# Tuning a nanobody against a bacterial ankyrin repeat protein

The target was a bacterial ankyrin repeat domain-containing protein, or possibly one domain of it: MNRTLVEDFVIYAHSDLDMTKKLLEREPMLINAMMDWGGGDWETALGGASHMGRKDIVGFLLEKGARIDIFCATMMGQLEAVRSFLTLQPKLIDSRGPHGFNLHFHAQLAGNEADRMVEYLQSIKRIELRPNPFAKPPSS

The starting binder was a nanobody of 116 residues: EVQLVESGGGLVQPGRSLTLSCAASGFTISIAATGWYRQAPGKQRELVAAIYSTLTYYADSVKGRFTISRDNAKNSIYLQMNSLRPEDTALYYCAAEDVITKRTYWGQGTQVTVSS

Modelled complex:
């Protein structure tokens, strides 16, 4: 599989449903392909769509056979699924998804379910939420 | 080469409005964390507003008056500034953070002056 094609697919899955559909139609094997960004930062198309809060792209990818994970379930507001993941593997509460985005961040993207999901995760581990998307001001 | 180019600054009277624009090139803004900072003379640079995906952030001092927006087709972000006050006077900078590389890019700044 061409690395450039995997990279394009994962990048498009962040924001462009039409191109995601086109690339997957051209190469169905992209559905679970993983891009290695370096430094242990690995990302599938589903992972990208998840931390971007793109429920439309996530829905499409899941229908085509993308393997769901706890980050996606969290962003989609699937409280019972997230509870089951954390029952099976409690240490997932400390896990980081692509680019270092944690579960609490994905919960903030859950739309109508965000408050409920955030409250649930905070009941397990209280952390400072990040309403500010920048980590901190860069040095000039 | 990544470039962020601000425009729309100027001199306006208190209570008026301005729209700032930031056009990005060499970088896809739709998958980035983007926002507006401002710095008044003798003060620290402060984050005014930011947008990432469906999440927005506003400093308390501008909530209800300023609105950040993004146009992915134009690869641009905007800051609508309403009910301007003299304390909004500052140099306004566009910023973008690539969430993959964590690198932050800055524009040159556009001056907003609010005075009678």
């Amino acid at each position: 599989m061409n690395r450039t094609l995997v990279e394009d697919f994962v990048i498009y899955a962040h924001s462009d449903l039409d191109m995601t559909k086109k690339l997957l139609e051209r190469e169905p094997m992209l559905i679970n392909a993983m891009m290695d960004w370096g430094g242990g930062d690995w990302e599938t198309a589903l992972g990208g769509a998840s931390h971007m809060g793109r429920k439309d792209i996530v829905g499409f990818l899941l229908e085509k056979g993308a393997r769901i994970d706890i980050f996606c379930a969290t962003m989609m507001g699937q409280l019972e699924a997230v509870r089951s993941f954390l029952t099976l593997q409690p240490k997932l509460i400390d896990s980081r998804g692509p680019h270092g985005f944690n579960l609490h961040f994905h919960a903030q993207l859950a739309g109508n379910e965000a408050d409920r999901m955030v409250e649930y995760l905070q009941s397990i581990k209280r952390i400072e939420l990040r309403p500010n998307p920048f980590a901190k001001p860069p040095s000039s | 080469e990544v470039q962020l180019v601000e425009s729309g600054g100027g001199l306006v009277q208190p209570g008026r409005s301005l729209t700032l624009s930031c056009a990005a090139s060499g970088f896809t803004i739709s998958i980035a964390a983007t926002g507006w900072y401002r710095q008044a003379p003798g003060k620290q640079r402060e984050l005014v507003a930011a947008i990432y995906s469906t999440l927005t952030y506003y400093a308390d001092s501008v909530k209800g008056r300023f609105t950040i927006s993004r146009d992915n087709a134009k690869n641009s972000i905007y800051l609508q500034m309403n009910s301007l006050r003299p304390e909004d006077t500052a140099l306004y900078y566009c910023a973008a953070e690539d969430v993959i590389t964590k690198r932050t890019y800055w524009g040159q700044g556009t001056q907003v002056t609010v005075s009678s």

On the target, the site took in the helical residues H14, H51, M52, F105, Q108 and L109, the strand residues W37 and D41, and loops carrying S15, H99, F101 and the stretch from R130 to F134. The nanobody met it with its three binding loops (CDR1, CDR2 and CDR3) and part of its framework. Numbering runs sequentially along each chain and follows no antibody scheme.

Each candidate was built on the best design so far, called the template. All structures and binding outcomes here were computed, and none was measured.

## 1. I100S

The I100S candidate was compared with the template, and its predicted binding was worse. In CDR3, I100 had rested against the target's W37 and H99. With serine, the nanobody could not be placed reliably. A small polar side chain probably left those rings poorly covered, and isoleucine stayed.

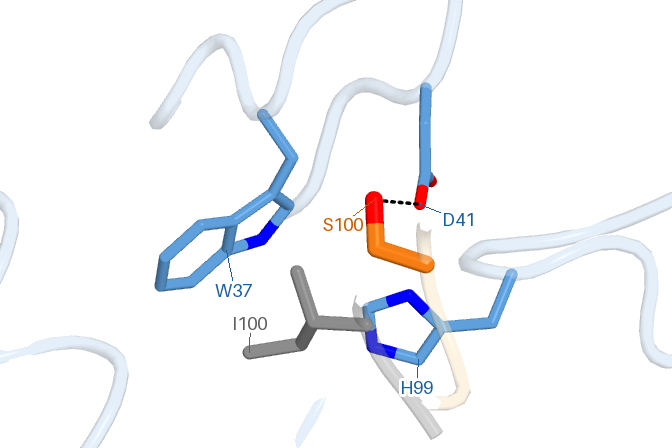
I100S beside target W37, D41 and H99, with the old side chain gray, the new one orange and target residues blue. Throughout, dashed lines are the polar contacts of just the one model drawn; a bond that most other predictions lack is treated as absent in the text.

## 2. S53A+Y57F

Predicted affinity after S53A+Y57F turned out higher. In CDR2, A53 gave up serine's hydrogen bond to the backbone of target M52 but still touched that residue. The ring at position 57 moved from target P131 and N132 to P133. Elsewhere, binder E97 gained a hydrogen bond to the backbone of target K136, while binder Y52 lost contact with P133.

Both changes removed a hydroxyl, which may have suited these largely nonpolar partners, though neither could be credited alone. This candidate became the template.

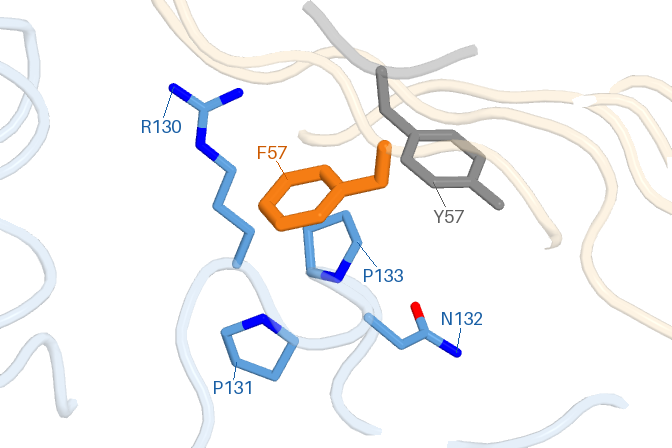
Y57F beside target R130, P131, N132 and P133.

## 3. I100L

I100L was a loss for modelled binding. Leucine reached target W37 and H99 just as isoleucine had, so the contacts did not explain the drop. The two side chains differ in where they branch, which suggested that shape mattered here. The template kept I100.

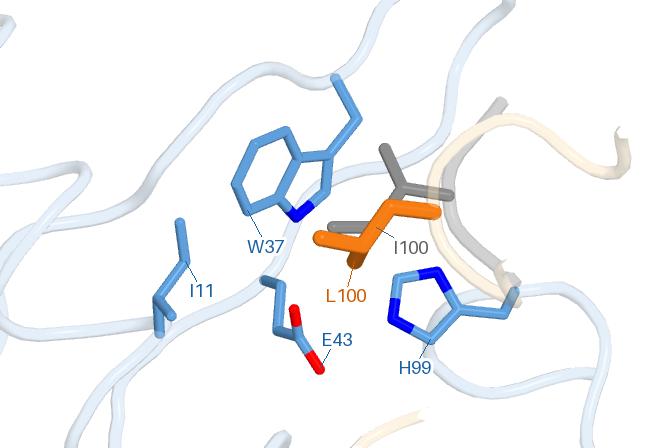
I100L among target I11, W37, E43 and H99.

## 4. V99T

V99T seemed not to matter for predicted binding. Valine in CDR3 had touched target H99, and threonine touched both H99 and F101, while binder Y52 regained target P133. Threonine has nearly the shape of valine, which probably let it stand in. With no advantage, the change was not kept.

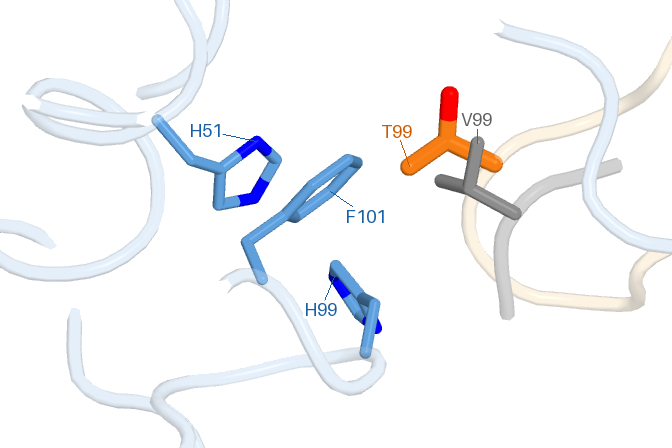
V99T near target H51, H99 and F101.

## 5. Y52R

When Y52R was introduced, the computed verdict was a severe impairment. Y52 in CDR2 had hydrogen-bonded to target H51 and nestled among M52, F101 and F105. The arginine version had no dependable binding position, plausibly because a charge is costly to bury in such greasy surroundings. It was discarded.

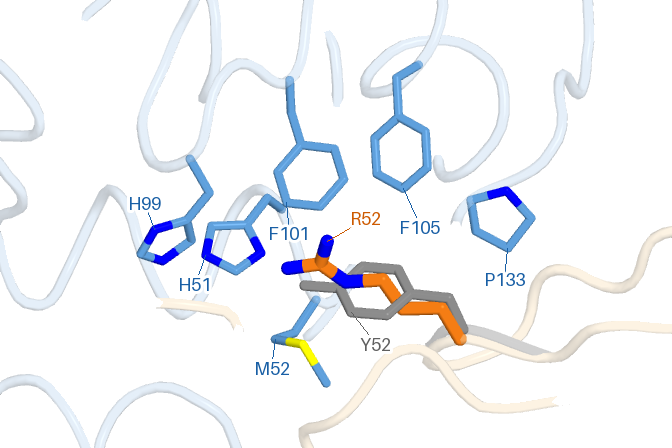
Y52R laid onto the template's pose, with target H51, M52, F101 and F105.

## 6. A95L

Relative to the template, A95L was predicted to be neutral for binding. At the base of CDR3, alanine and leucine both met target F134. There was apparently room for the larger side chain, but it found no new partner, and A95 remained.

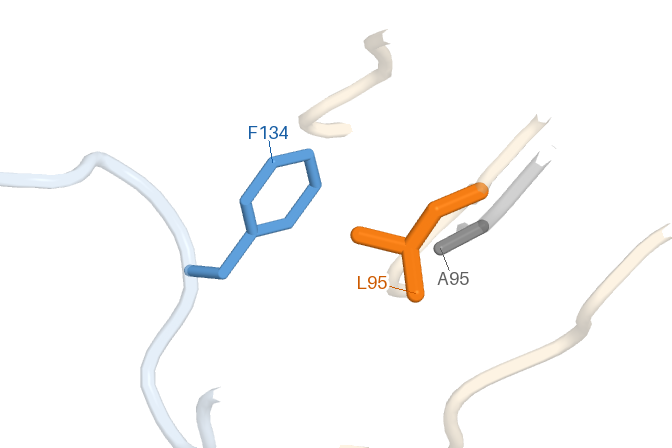
A95L next to target F134.

## 7. A53I

The A53I candidate's modelled binding was judged far worse than the template's. Alanine had sat against target M52, whereas isoleucine yielded no trustworthy complex. Serine and alanine had both fitted here, so the likely trouble was a branched side chain in a tight space. Alanine stayed.

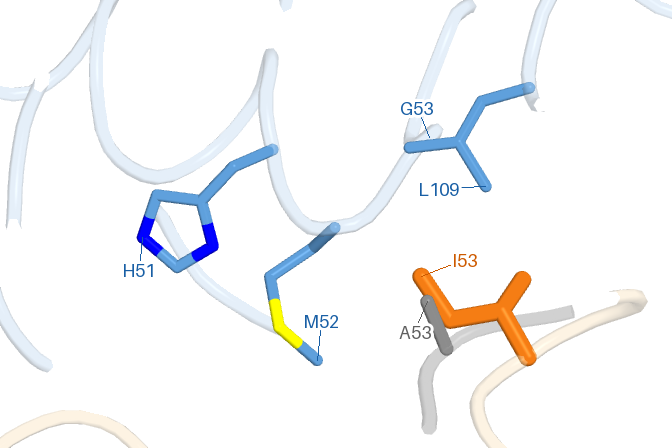
A53I with target H51, M52, G53 and L109.

## 8. F57V

Computed affinity following F57V came out about the same. Valine touched target N132 in place of P133, which binder Y52 picked up. Binder I31 lost target M52, binder L47 lost target N132, and binder E97 lost its hydrogen bond to target K136. A ring at position 57 thus looked dispensable, although the template retained F57.

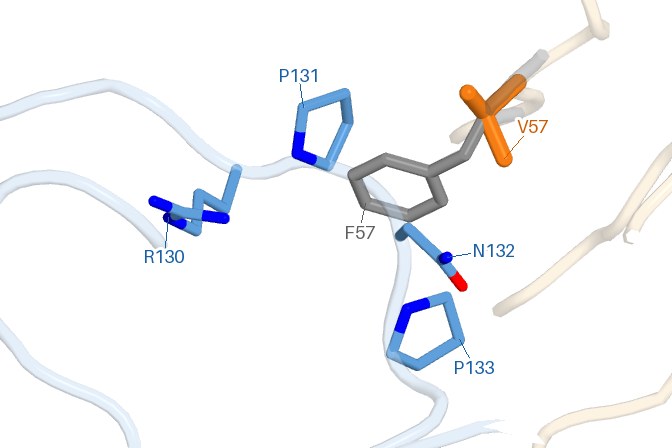
F57V along target residues R130 to P133.

## 9. E97R

E97R was a predicted gain for binding. In CDR3, glutamate had lain against target F134 and A135 and hydrogen-bonded to the backbone of A135 and K136. Arginine stayed against F134 and bonded to the backbone of F134 and A135. Binder A33 and W106 lost their respective contacts with target P133 and P138.

Arginine can donate hydrogen bonds to backbone carbonyls and lie along an aromatic ring, which may have suited this target loop. The change joined S53A+Y57F in the template.

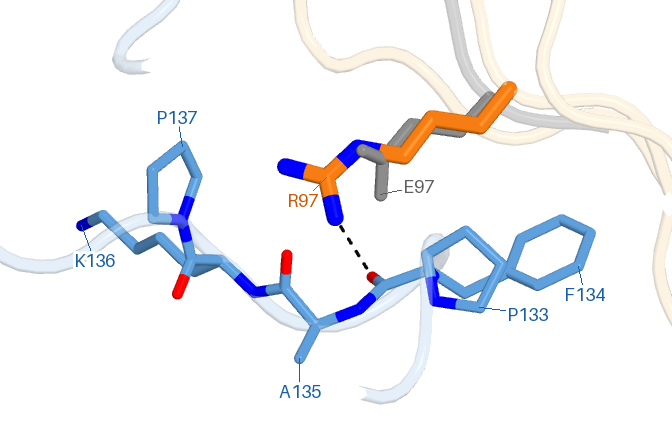
E97R along target residues P133 to P137.

## 10. G35V

G35V seemed to hurt binding in the prediction. Glycine in CDR1 had only grazed target F134. Valine met A135 instead, and the nanobody shifted: its Y37 and L47 came off target F134, and its A50 came off P133. New contacts with target P131, P137 and P138 apparently did not compensate. Glycine may have been leaving room for the target loop to settle, and it was retained.

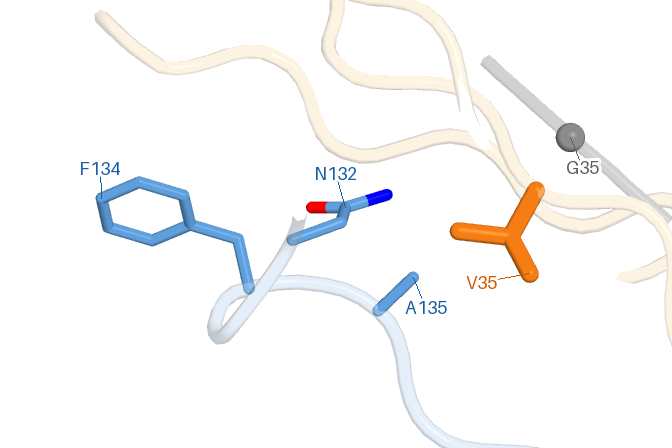
G35V near target N132, F134 and A135.

## 11. I100W+K102V

With I100W+K102V in place, the predicted verdict was much weaker binding. Binder I100 had covered target W37 and H99, while binder K102 had hydrogen-bonded to the H99 backbone and touched target P137. No reliable arrangement emerged afterward. Tryptophan may have been too large, and a valine side chain cannot form that bond, but the effects could not be separated. Neither change was kept.

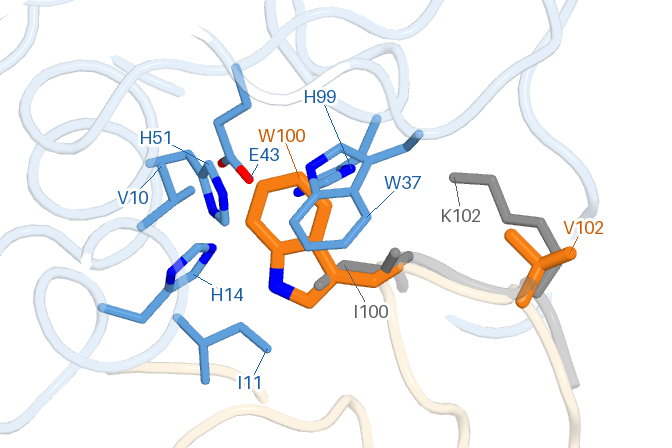
I100W+K102V laid onto the template's pose, with target residues including H14, W37 and H99.

## 12. I31N+L55W

I31N+L55W was expected to be strongly detrimental to binding. I31 in CDR1 had leaned on target H14 and M52, and L55 in CDR2 on target F105, Q108 and L109. The candidate's placement was too uncertain to interpret. Polarity at position 31, bulk at position 55 or both could have been responsible, and the template stood.

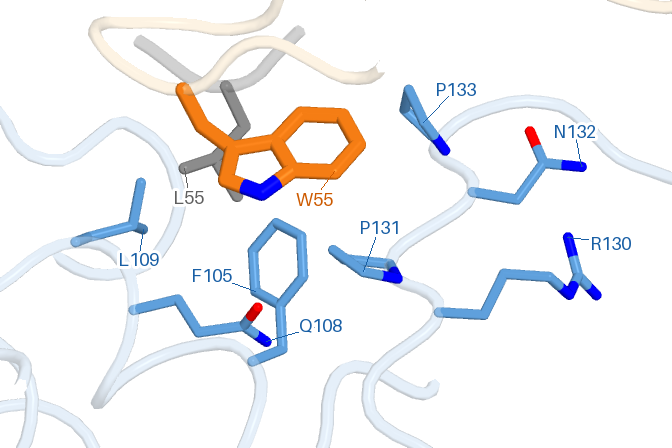
L55W with target F105, Q108, L109 and R130 to P133.

## 13. V99S

Set against the template, V99S was judged worse in predicted binding. Serine still touched target H99, but binder F57 traded target R130 and P133 for N132, and binder R97 lost its hydrogen bond to target A135. Binder A33 and Y52 regained P133. Since threonine had been tolerated, the missing branch was a likelier cause than the added hydroxyl. V99 stayed.

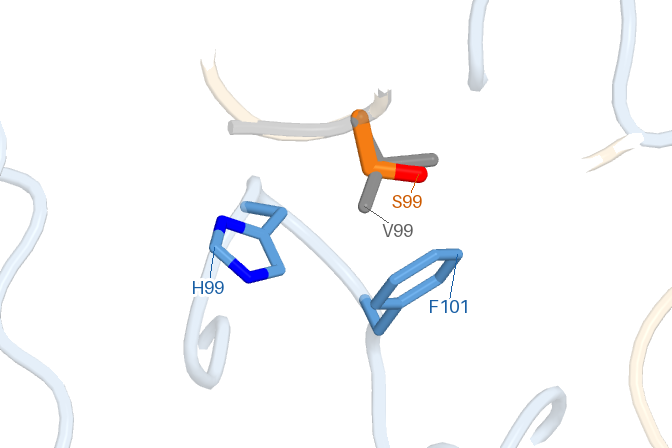
V99S beside target H99 and F101.

## 14. A53I+A95F

Modelled affinity after A53I+A95F turned out far lower. The binder's two alanines had touched target M52 and F134, respectively, and replacing them left no convincing complex. A53I had already done similar damage alone, so little could be learned about A95F. Both were dropped.

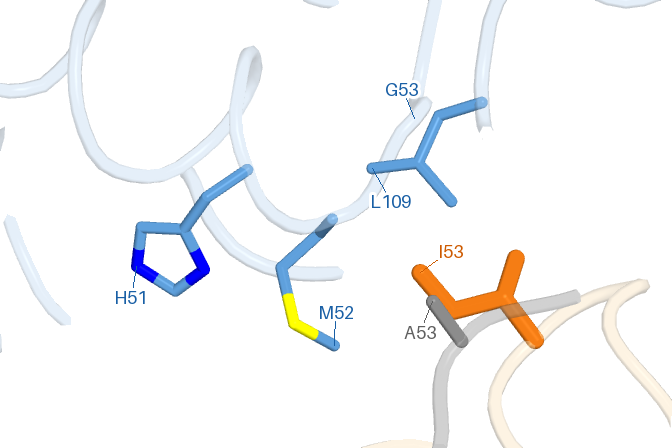
A53I near target H51, M52, G53 and L109.

## 15. L55T

L55T was a large loss for predicted binding. Leucine had spanned target F105, Q108 and L109, whereas threonine only brushed L109. The shorter, more polar side chain presumably could not cover this helical surface, and leucine was kept.

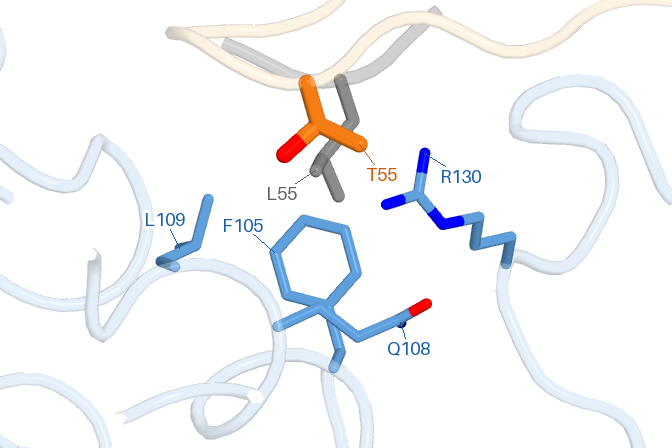
L55T with target F105, Q108, L109 and R130.

## 16. Y52L

Y52L seemed to help computed binding. Leucine gave up the hydrogen bond to target H51 and the contact with M52 but stayed against F101 and F105. Meanwhile, binder L55 reached target R130 and binder V99 reached target F101. Together with the arginine result, this suggested that a nonpolar fit mattered more here than hydrogen bonding. The change was adopted.

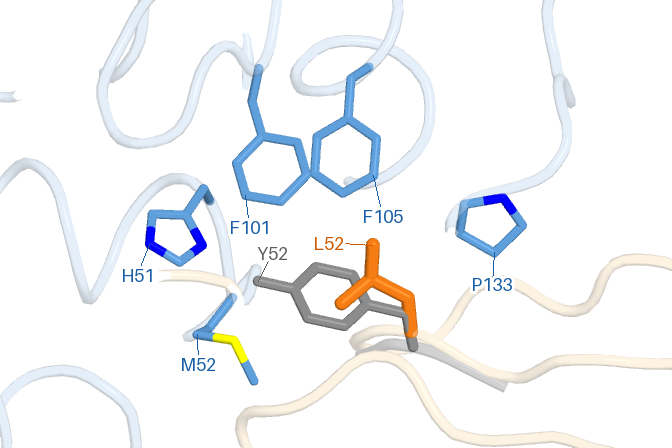
Y52L among target H51, M52, F101, F105 and P133.

## What this target wants from a binder

The best design carried Y52L+S53A+Y57F+E97R: EVQLVESGGGLVQPGRSLTLSCAASGFTISIAATGWYRQAPGKQRELVAAILATLTFYADSVKGRFTISRDNAKNSIYLQMNSLRPEDTALYYCAARDVITKRTYWGQGTQVTVSS

Its predicted binding was far better than that of the starting nanobody, and its interface was modelled with confidence.

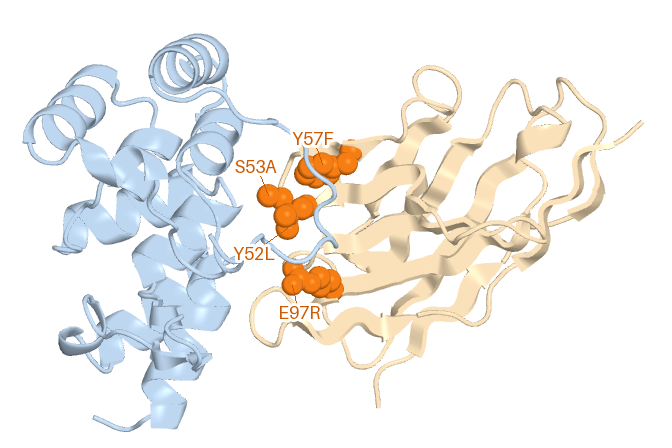
The final complex, with the target pale blue, the binder pale orange and side chains that differ from the start as orange spheres.

In CDR2, the predictions favored nonpolar side chains of well-matched size: leucine at 52 against target F101 and F105, a small alanine at 53 against target M52, and leucine at 55 across target F105, Q108 and L109. Position 57 was more forgiving, accepting phenylalanine or valine.

In CDR3, they favored arginine at 97 beside target F134, a branched valine or threonine at 99 against target H99 and F101, and isoleucine at 100 against target W37 and H99. R97 kept its F134 contact in the final model but not its hydrogen bonds, so those bonds may not explain its benefit. Binder Y37, L47, A50 and A95 also surrounded F134, with glycine preferred over valine nearby at 35. Binder I31 lay against target H14 and M52, and binder K102 bonded to the backbone of target H99, though neither was changed alone.

The predictions argued against arginine at binder position 52, added bulk at 35 or 53, a short polar residue at 55, and serine at 99 or 100. Matching hydrophobicity was not always enough: at position 100, even leucine was predicted to bind less well than isoleucine.